Designing a nanobody against an ATP-cone domain-containing protein

The target, an ATP-cone domain-containing protein: MPKTVIKKDGRKEPFIKEKIVVSAVKSGASVEVARDIAEKIEEHPKDEIKTLWIRKQVSDELKLHNPDWLKRWYSYDKNVKRLHKYGY

The starting nanobody, numbered sequentially along its chain: QVKLEESGGGLVQAGGSLRLSCAASERDLSFSPMAWFRQAPGAEREFVAVITGLTGVTYYADSVKGRFTISRDNAKVTVYLQMNNLKREDTAVYFCAVGEGGGYYPSDSYYDYWGQGTQVTVSS

Computed backbone of the complex, before any changes:
């Protein structure tokens, strides 16, 4: 079970499952989906995991939980690539 | 190094079924999305299906929806593709892929690791 997260700059902080829940809800997930994601990440066998890995897992799961996300993401990604580097 | 080994391909008559397997060798890929792609002779590689590592959500290409089922066994770090009601158009080399890249799931640029492929041939 994770106990520590490693931030982008190398700092270490305690693993707090509820931070994942909050981030997922802020990104548009239902509370039920957000908690399921957070519980699965908590089952990770390593004691230390990277914040960037957590963010990628949450993002990937949210995209597939919302079929309209795939359509919006595909349209957005094509437009951002045509404008070169601007996007989010 | 990560190795992905596909198996289960072969020759089958139209309307038949096959089950593909892909085993990962050295990474804890139980948390990463795993996907199947295919490439027919002379064609570009195309997306078939993906399954997420955390919640097991699936997404399928329209051409296989309702006929193919992707699943995974996290304890064995293995992804499966059950292919039913096979058609001649399904003839291709099928590739297993695992993602840690950025971008869009149907795009092959999302996936960092690829297997060597297994041939599926559907005859009438």
């Amino acid at each position: 079970m994770p106990k520590t997260v490693i931030k982008k700059d190398g700092r270490k902080e305690p693993f707090i499952k509820e931070k994942i829940v909050v981030s997922a809800v802020k990104s548009g997930a239902s509370v039920e989906v957000a908690r399921d994601i957070a519980e699965k990440i908590e089952e990770h066998p390593k004691d230390e995991i990277k914040t960037l890995w957590i963010r990628k897992q949450v993002s990937d799961e949210l995209k597939l939980h919302n079929p309209d996300w795939l359509k919006r993401w595909y349209s957005y990604d094509k437009n951002v690539k045509r404008l070169h580097k601007y996007g989010y | 190094q990560v190795k992905l080994e596909e198996s289960g391909g072969g020759l089958v008559q139209a309307g038949g079924s096959l089950r593909l397997s892909c085993a990962a060798s050295e990474r804890d890929l139980s948390f990463s999305p795993m996907a199947w792609f295919r490439q027919a002779p002379g064609a570009e590689r195309e997306f078939v299906a993906v399954i997420t590592g955390l919640t097991g959500v699936t997404y399928y290409a329209d051409s296989v929806k309702g006929r193919f089922t992707i699943s995974r066994d996290n304890a064995k770090v293995t992804v499966y593709l059950q292919m039913n009601n096979l058609k001649r158009e399904d003839t291709a080399v099928y590739f297993c892929a695992v993602g840690e890249g950025g971008g869009y799931y149907p795009s092959d640029s999302y996936y960092d690791y690829w297997g060597q492929g297994t041939q599926v041939t559907v005859s009438s």

Nothing here is measured in a laboratory: every structure and every effect on binding is a computed prediction.

The first mutant carries L54R in CDR2, where Leu54 rests against the target's Lys40, Ile41, Gln57 and Glu61. It is flagged as probably binding more loosely than the parent sequence, and is dropped. No reliable pose emerges, but a long, positive side chain may be ill suited to a partly hydrophobic site beside a lysine.

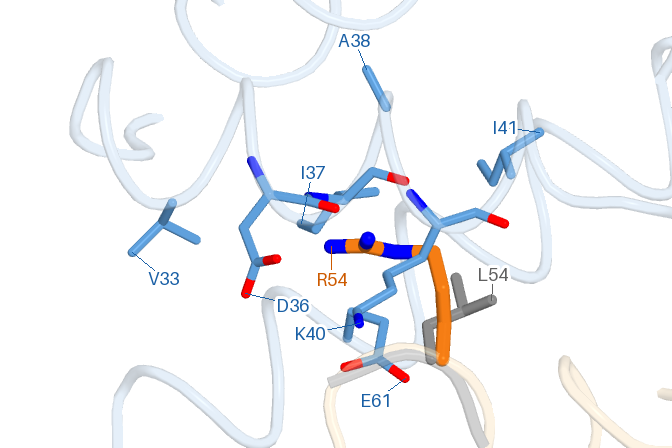
L54R overlaid on the earlier pose near target Lys40, Ile41 and Glu61, with the old side chain gray, the new one orange and target residues blue. Each close-up shows one of several predicted models, with close polar atoms joined by dashes; the text counts only contacts that most of the models share.

The next mutant combines T52S, Y59H and E100D. In CDR2, Thr52 hydrogen-bonds to target Glu61 and touches Leu64, while Tyr59 lies against Leu64 and Leu70; Glu100 in CDR3 grazes Lys56. The combination seems favorable to predicted binding and becomes the parent sequence. The pose shifts, Ser52 keeps the Glu61 bond, and His59 hydrogen-bonds to the backbone of Leu64. That new bond may help, though no replacement can be credited alone.

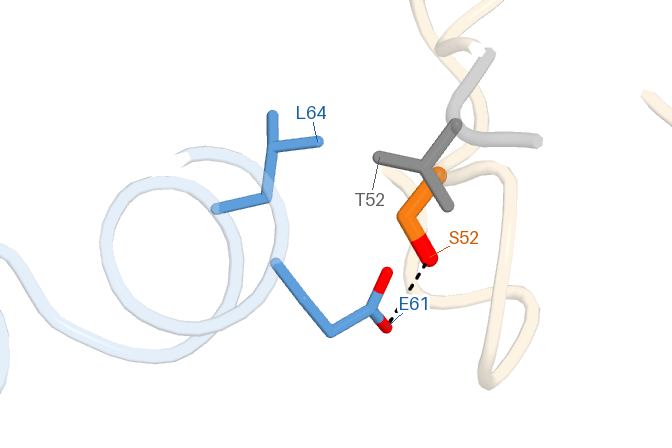
T52S beside target Glu61 and Leu64.

G101S alters a CDR3 glycine whose backbone hydrogen-bonds to target Lys56. Predicted binding is, tentatively, unchanged, so glycine stays. Ser101 loses the bond and only brushes Lys56 and Asp60, suggesting that this bond is dispensable.

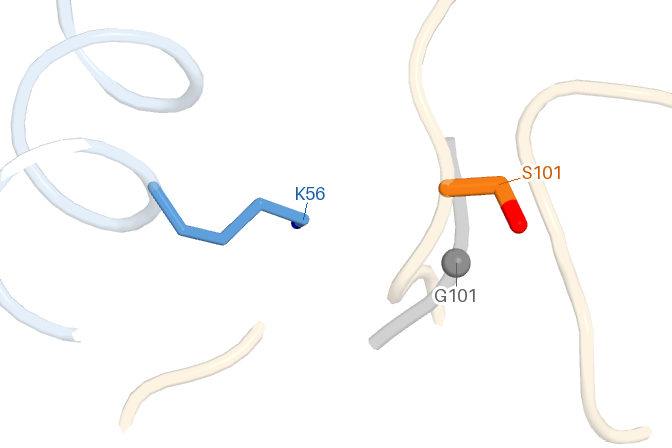
G101S beside target Lys56.

D100T replaces an aspartate in marginal contact with target Lys56 and Gln57. Built into the parent sequence, it tightens modelled binding and is carried forward. Thr100 hydrogen-bonds to Lys56 and Asp60 and rests against the latter. Its hydroxyl can serve both, and removing a negative charge near Asp60 probably helps too.

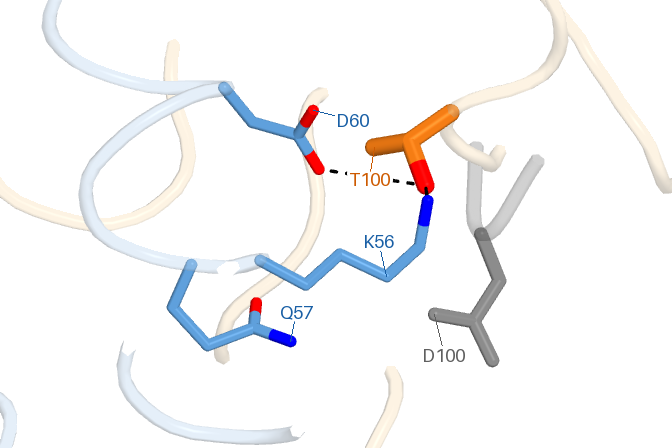
D100T among target Lys56, Gln57 and Asp60.

F31D changes the CDR1 phenylalanine lying against target His44 and Trp53. It is predicted to weaken binding and is discarded. Asp31 hardly reaches either ring, presumably because a short carboxylate cannot supply the broad, nonpolar face of phenylalanine.

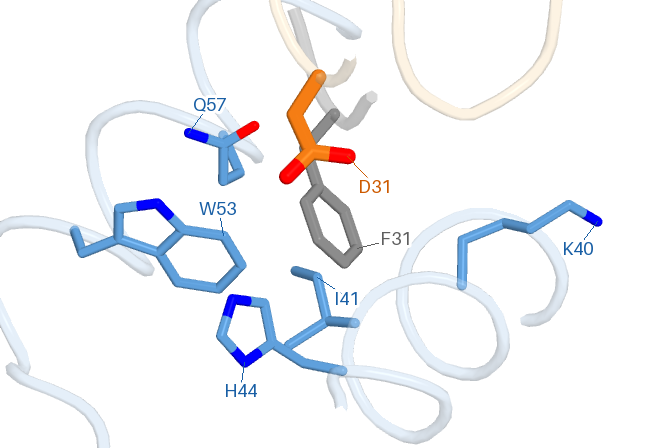
F31D near target His44, Trp53 and Gln57.

F31N, V50L and T55F come together. Phe31 contacts target His44 and Trp53, and Val50 in CDR2 touches Leu64. Thr55 lies against Asp36 and Ile37 and hydrogen-bonds to Glu61 and His65. The mutant is flagged as probably far looser than the parent sequence, which stands. It has no trustworthy pose; losing both an aromatic ring and a bonding hydroxyl is a plausible cause.

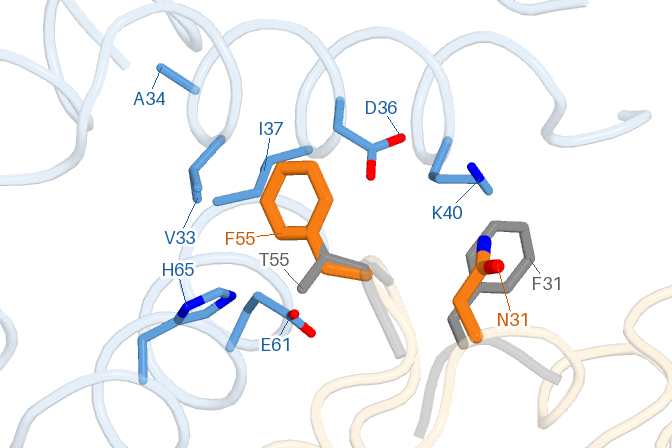
T55F and F31N overlaid on the earlier pose, with target Asp36, Ile37, Glu61 and His65.

Another mutant joins H59Y, T100E and Y110D. His59 bonds to the backbone of target Leu64, Thr100 bonds to Lys56 and Asp60, and Tyr110 in CDR3 leans on Lys63. In the model, the set seems strongly unfavorable to binding and is rejected. Tyr59 and Glu100 lose those bonds, Asp110 finds no stable partner, and the nanobody's Pro33 and Ser52 leave Leu64. The losses are too widespread to blame on one replacement.

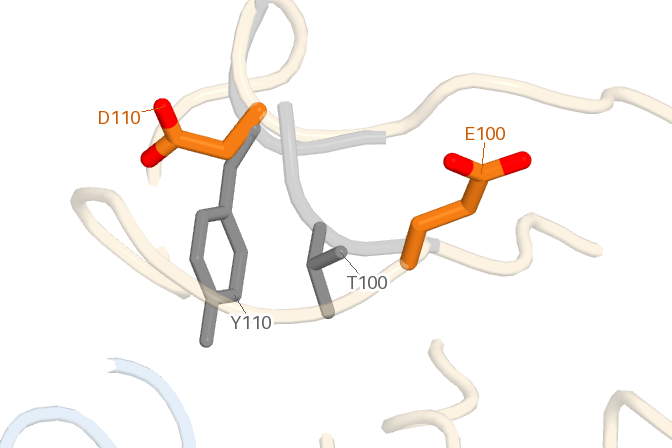
T100E and Y110D, with the old binder overlaid on the new pose and no target residue close enough to draw.

Y110D is then tested alone, removing the ring that leans on target Lys63. Computed binding is about the same, and Tyr110 is retained. Asp110 again makes no lasting contact, so the ring appears to contribute little, and this replacement alone cannot explain the previous result.

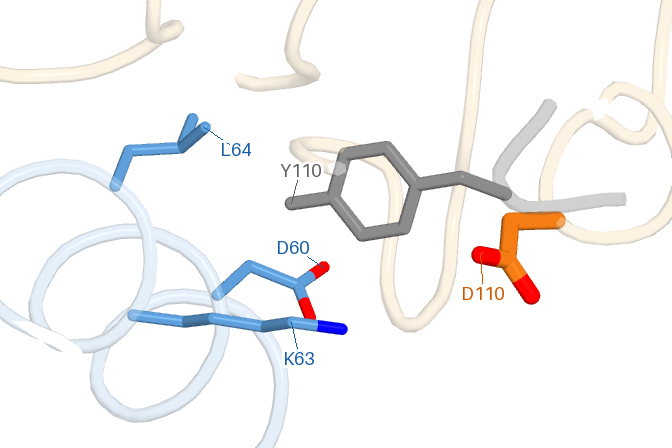
Y110D near target Asp60, Lys63 and Leu64.

L54F, T55Y and G56F place three aromatic residues in CDR2. Leu54 sits among target Ile37, Lys40, Ile41, Gln57 and Glu61, Thr55 bonds to Glu61 and His65, and Gly56 skims Glu61. Together they greatly loosen predicted binding and are not kept. Phe54 preserves the leucine's contacts and Phe56 adds little, while Tyr55 loses both side-chain hydrogen bonds. That loss may matter, as may crowding in the loop.

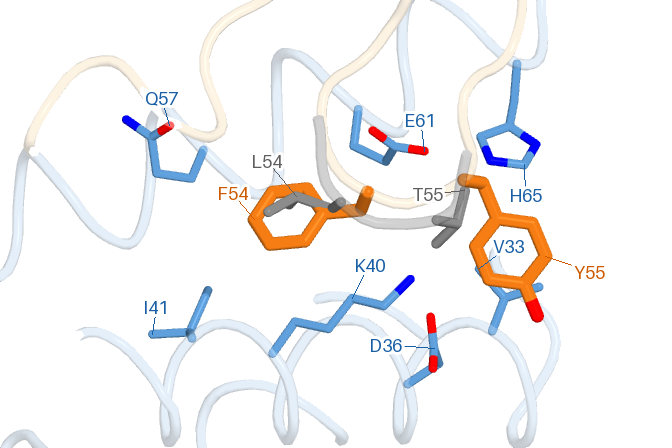
L54F and T55Y with target Asp36, Lys40, Ile41, Glu61 and His65.

F31G, L54Y and T100K touch all three loops. Phe31 meets target His44 and Trp53, Leu54 occupies the site by Ile41, and Thr100 bonds to Lys56 and Asp60. The mutant is expected to bind more weakly and is set aside. Tyr54 gains a hydrogen bond to Gln57, but Gly31 gives up the aromatic contacts and Lys100 keeps only a backbone bond to Lys56. The losses apparently outweigh the gain.

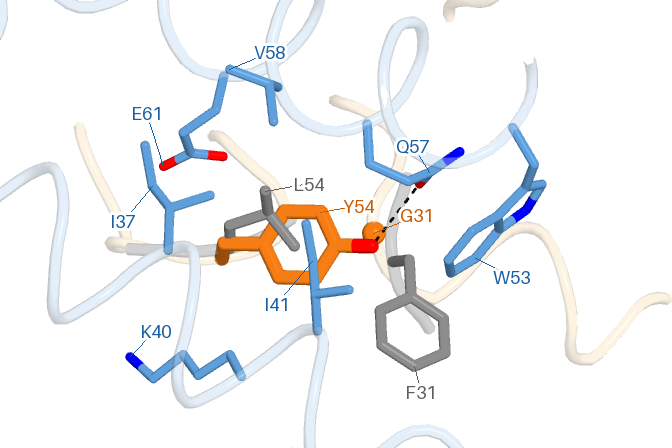
L54Y and F31G with target Ile41, Trp53, Gln57 and Glu61.

Next come F31Y, S52T and G53A. Phe31 lies on target His44 and Trp53, Ser52 contacts Glu61 and Leu64, and Gly53 scarcely reaches Glu61. The mutant is flagged as probably indistinguishable in binding from the parent sequence, which remains in place. Tyr31 and Thr52 preserve their predecessors' contacts, and the Ala53 backbone bonds to Glu61. Small gains and losses elsewhere may cancel.

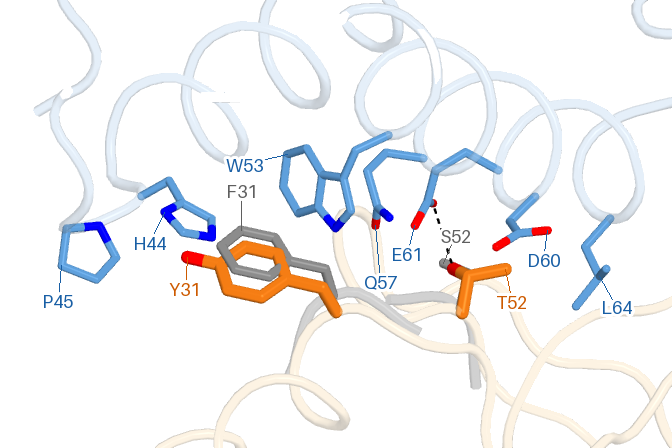
F31Y and S52T with target His44, Trp53, Glu61 and Leu64.

H59Y and Y110D are now paired, replacing the histidine bonded to the backbone of target Leu64 and the tyrosine against Lys63. The pair seems highly unfavorable to predicted binding and is dropped. The pose shifts, Tyr59 loses steady contact, and the nanobody's Pro33 and Ser52 again leave Leu64. Since Y110D alone is tolerated, H59Y is the likely cause, at least in this combination: tyrosine apparently cannot reproduce the shorter histidine's bond.

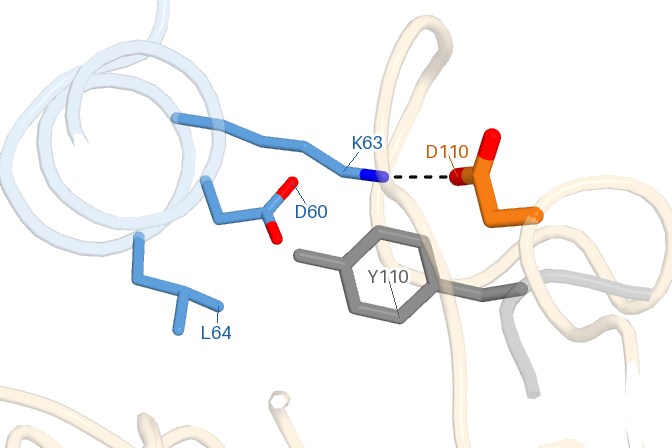
Y110D near target Asp60, Lys63 and Leu64.

F31Y and G53A return with G102F. Phe31 contacts target His44 and Trp53, Gly53 grazes Glu61, and Gly102 in CDR3 has no regular partner. Predicted binding is tentatively improved, making this the parent sequence. Tyr31 keeps both aromatic contacts, the Ala53 backbone bonds to Glu61, and Phe102 settles against Lys56. A ring along the lysine's hydrocarbon stem is a plausible gain, although the earlier mutant with F31Y and G53A also carried S52T, so G102F is not isolated.

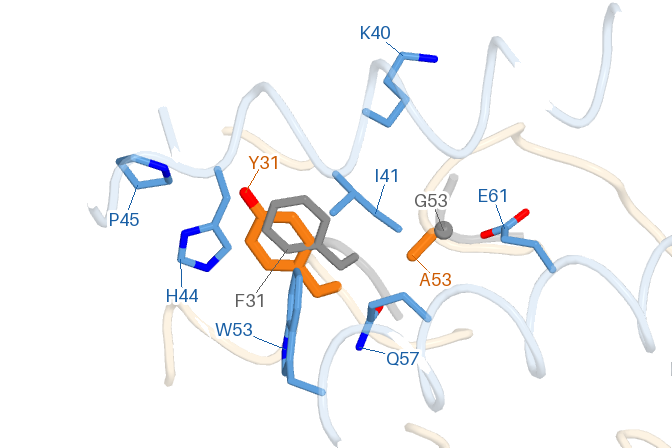
F31Y and G53A with target His44, Trp53 and Glu61.

Y110F removes the hydroxyl from the ring beside target Lys63. Introduced into the parent sequence, it roughly preserves modelled binding and is not adopted. Phe110 touches Lys63 and Leu64, while the nanobody's Pro33 and Tyr105 let go of Leu64. Position 110 again looks permissive.

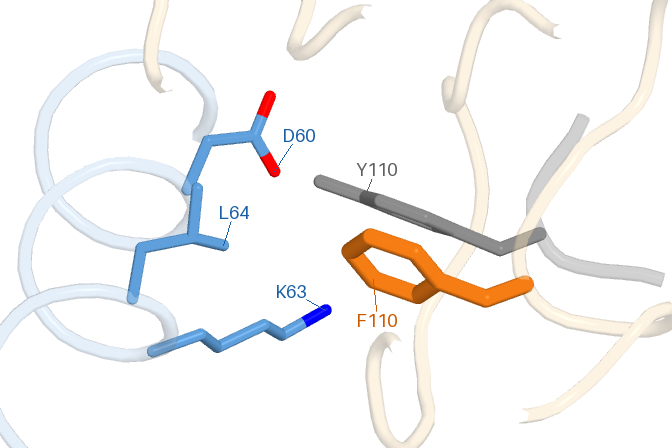
Y110F near target Asp60, Lys63 and Leu64.

S52H accompanies T100D. Ser52 bonds to target Glu61 and touches Leu64, while Thr100, in the current parent sequence, only brushes Lys56. The pair is predicted to weaken binding sharply and is rejected. No dependable pose is found. Histidine may be too large where serine and threonine fit, and Asp100 restores a charge whose removal was favorable.

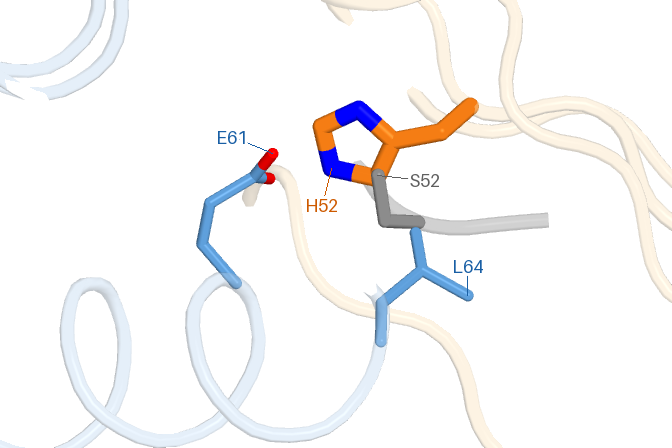
S52H beside target Glu61 and Leu64.

P33L, L54F and F102I follow. Pro33 in CDR1 rests on target Asp60 and Leu64, Leu54 on Lys40, Ile41 and Glu61, and Phe102 on Lys56. This mutant is flagged as probably binding much more loosely, so the parent sequence stays. Leu33 and Phe54 maintain the old contacts, whereas Ile102 loses Lys56. The missing ring may contribute, but the contacts do not explain so large a drop.

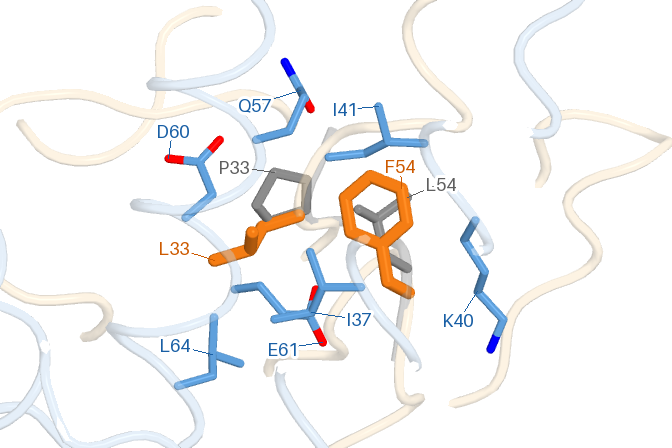
L54F and P33L with target Lys40, Ile41, Asp60, Glu61 and Leu64.

G56K and G99Q replace two nanobody glycines: Gly56 in CDR2 has no steady contact, and Gly99 in CDR3 skims the target's Lys56. The pair seems favorable to predicted binding and is carried forward. Gln99 hydrogen-bonds to target Lys63, and the nanobody's new Lys56 just reaches Glu61. The amide bond may be responsible, though a positive charge near Glu61 could also help.

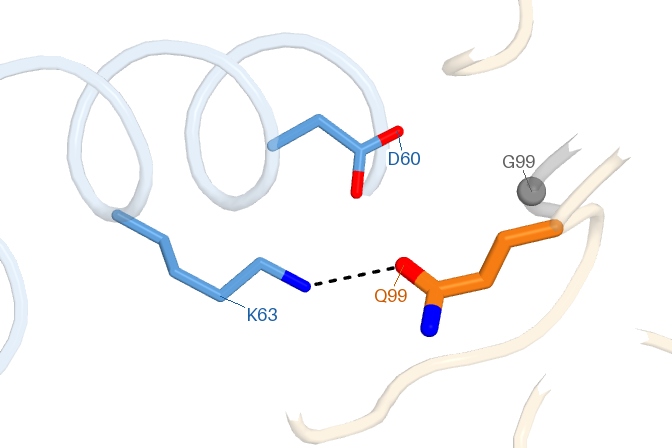
G99Q beside target Asp60 and Lys63.

This mutant is the best design overall, with a confidently modelled interface and far better predicted binding than the start. It carries F31Y, T52S, G53A, G56K, Y59H, G99Q, E100T and G102F.

Its sequence: QVKLEESGGGLVQAGGSLRLSCAASERDLSYSPMAWFRQAPGAEREFVAVISALTKVTHYADSVKGRFTISRDNAKVTVYLQMNNLKREDTAVYFCAVQTGFGYYPSDSYYDYWGQGTQVTVSS

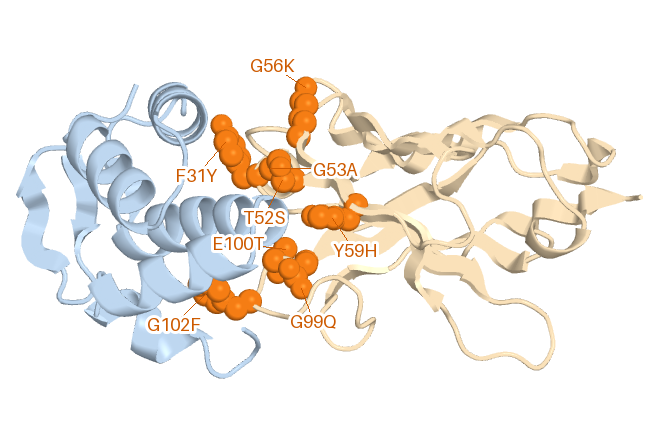
The final complex, with the target pale blue, the nanobody pale orange and side chains that differ from the start as orange spheres.

The predictions favor a binder that grips the target's helical face around Glu61 and Leu64. Glu61 takes hydrogen bonds from the backbone of nanobody residues 53 to 55 and from small hydroxyl side chains at 52 and 55. Leu64 is covered by the nanobody's Pro33, Val50, Val57 and Tyr105, with His59 bonding to its backbone. Leucine at 54 suits the site by target Lys40 and Ile41, and phenylalanine or tyrosine at 31 suits His44 and Trp53. In CDR3, the favored residues are an uncharged threonine at 100 and, with less certainty, glutamine at 99 for target Lys63 and phenylalanine at 102 for target Lys56. Position 110 tolerates change.

The predictions argue against arginine at 54, losing the ring at 31, an acidic residue at 100 and a return to tyrosine at 59. Bulky rings at 52, 54 and 55 also look best avoided, though that evidence comes only from mutants with several replacements.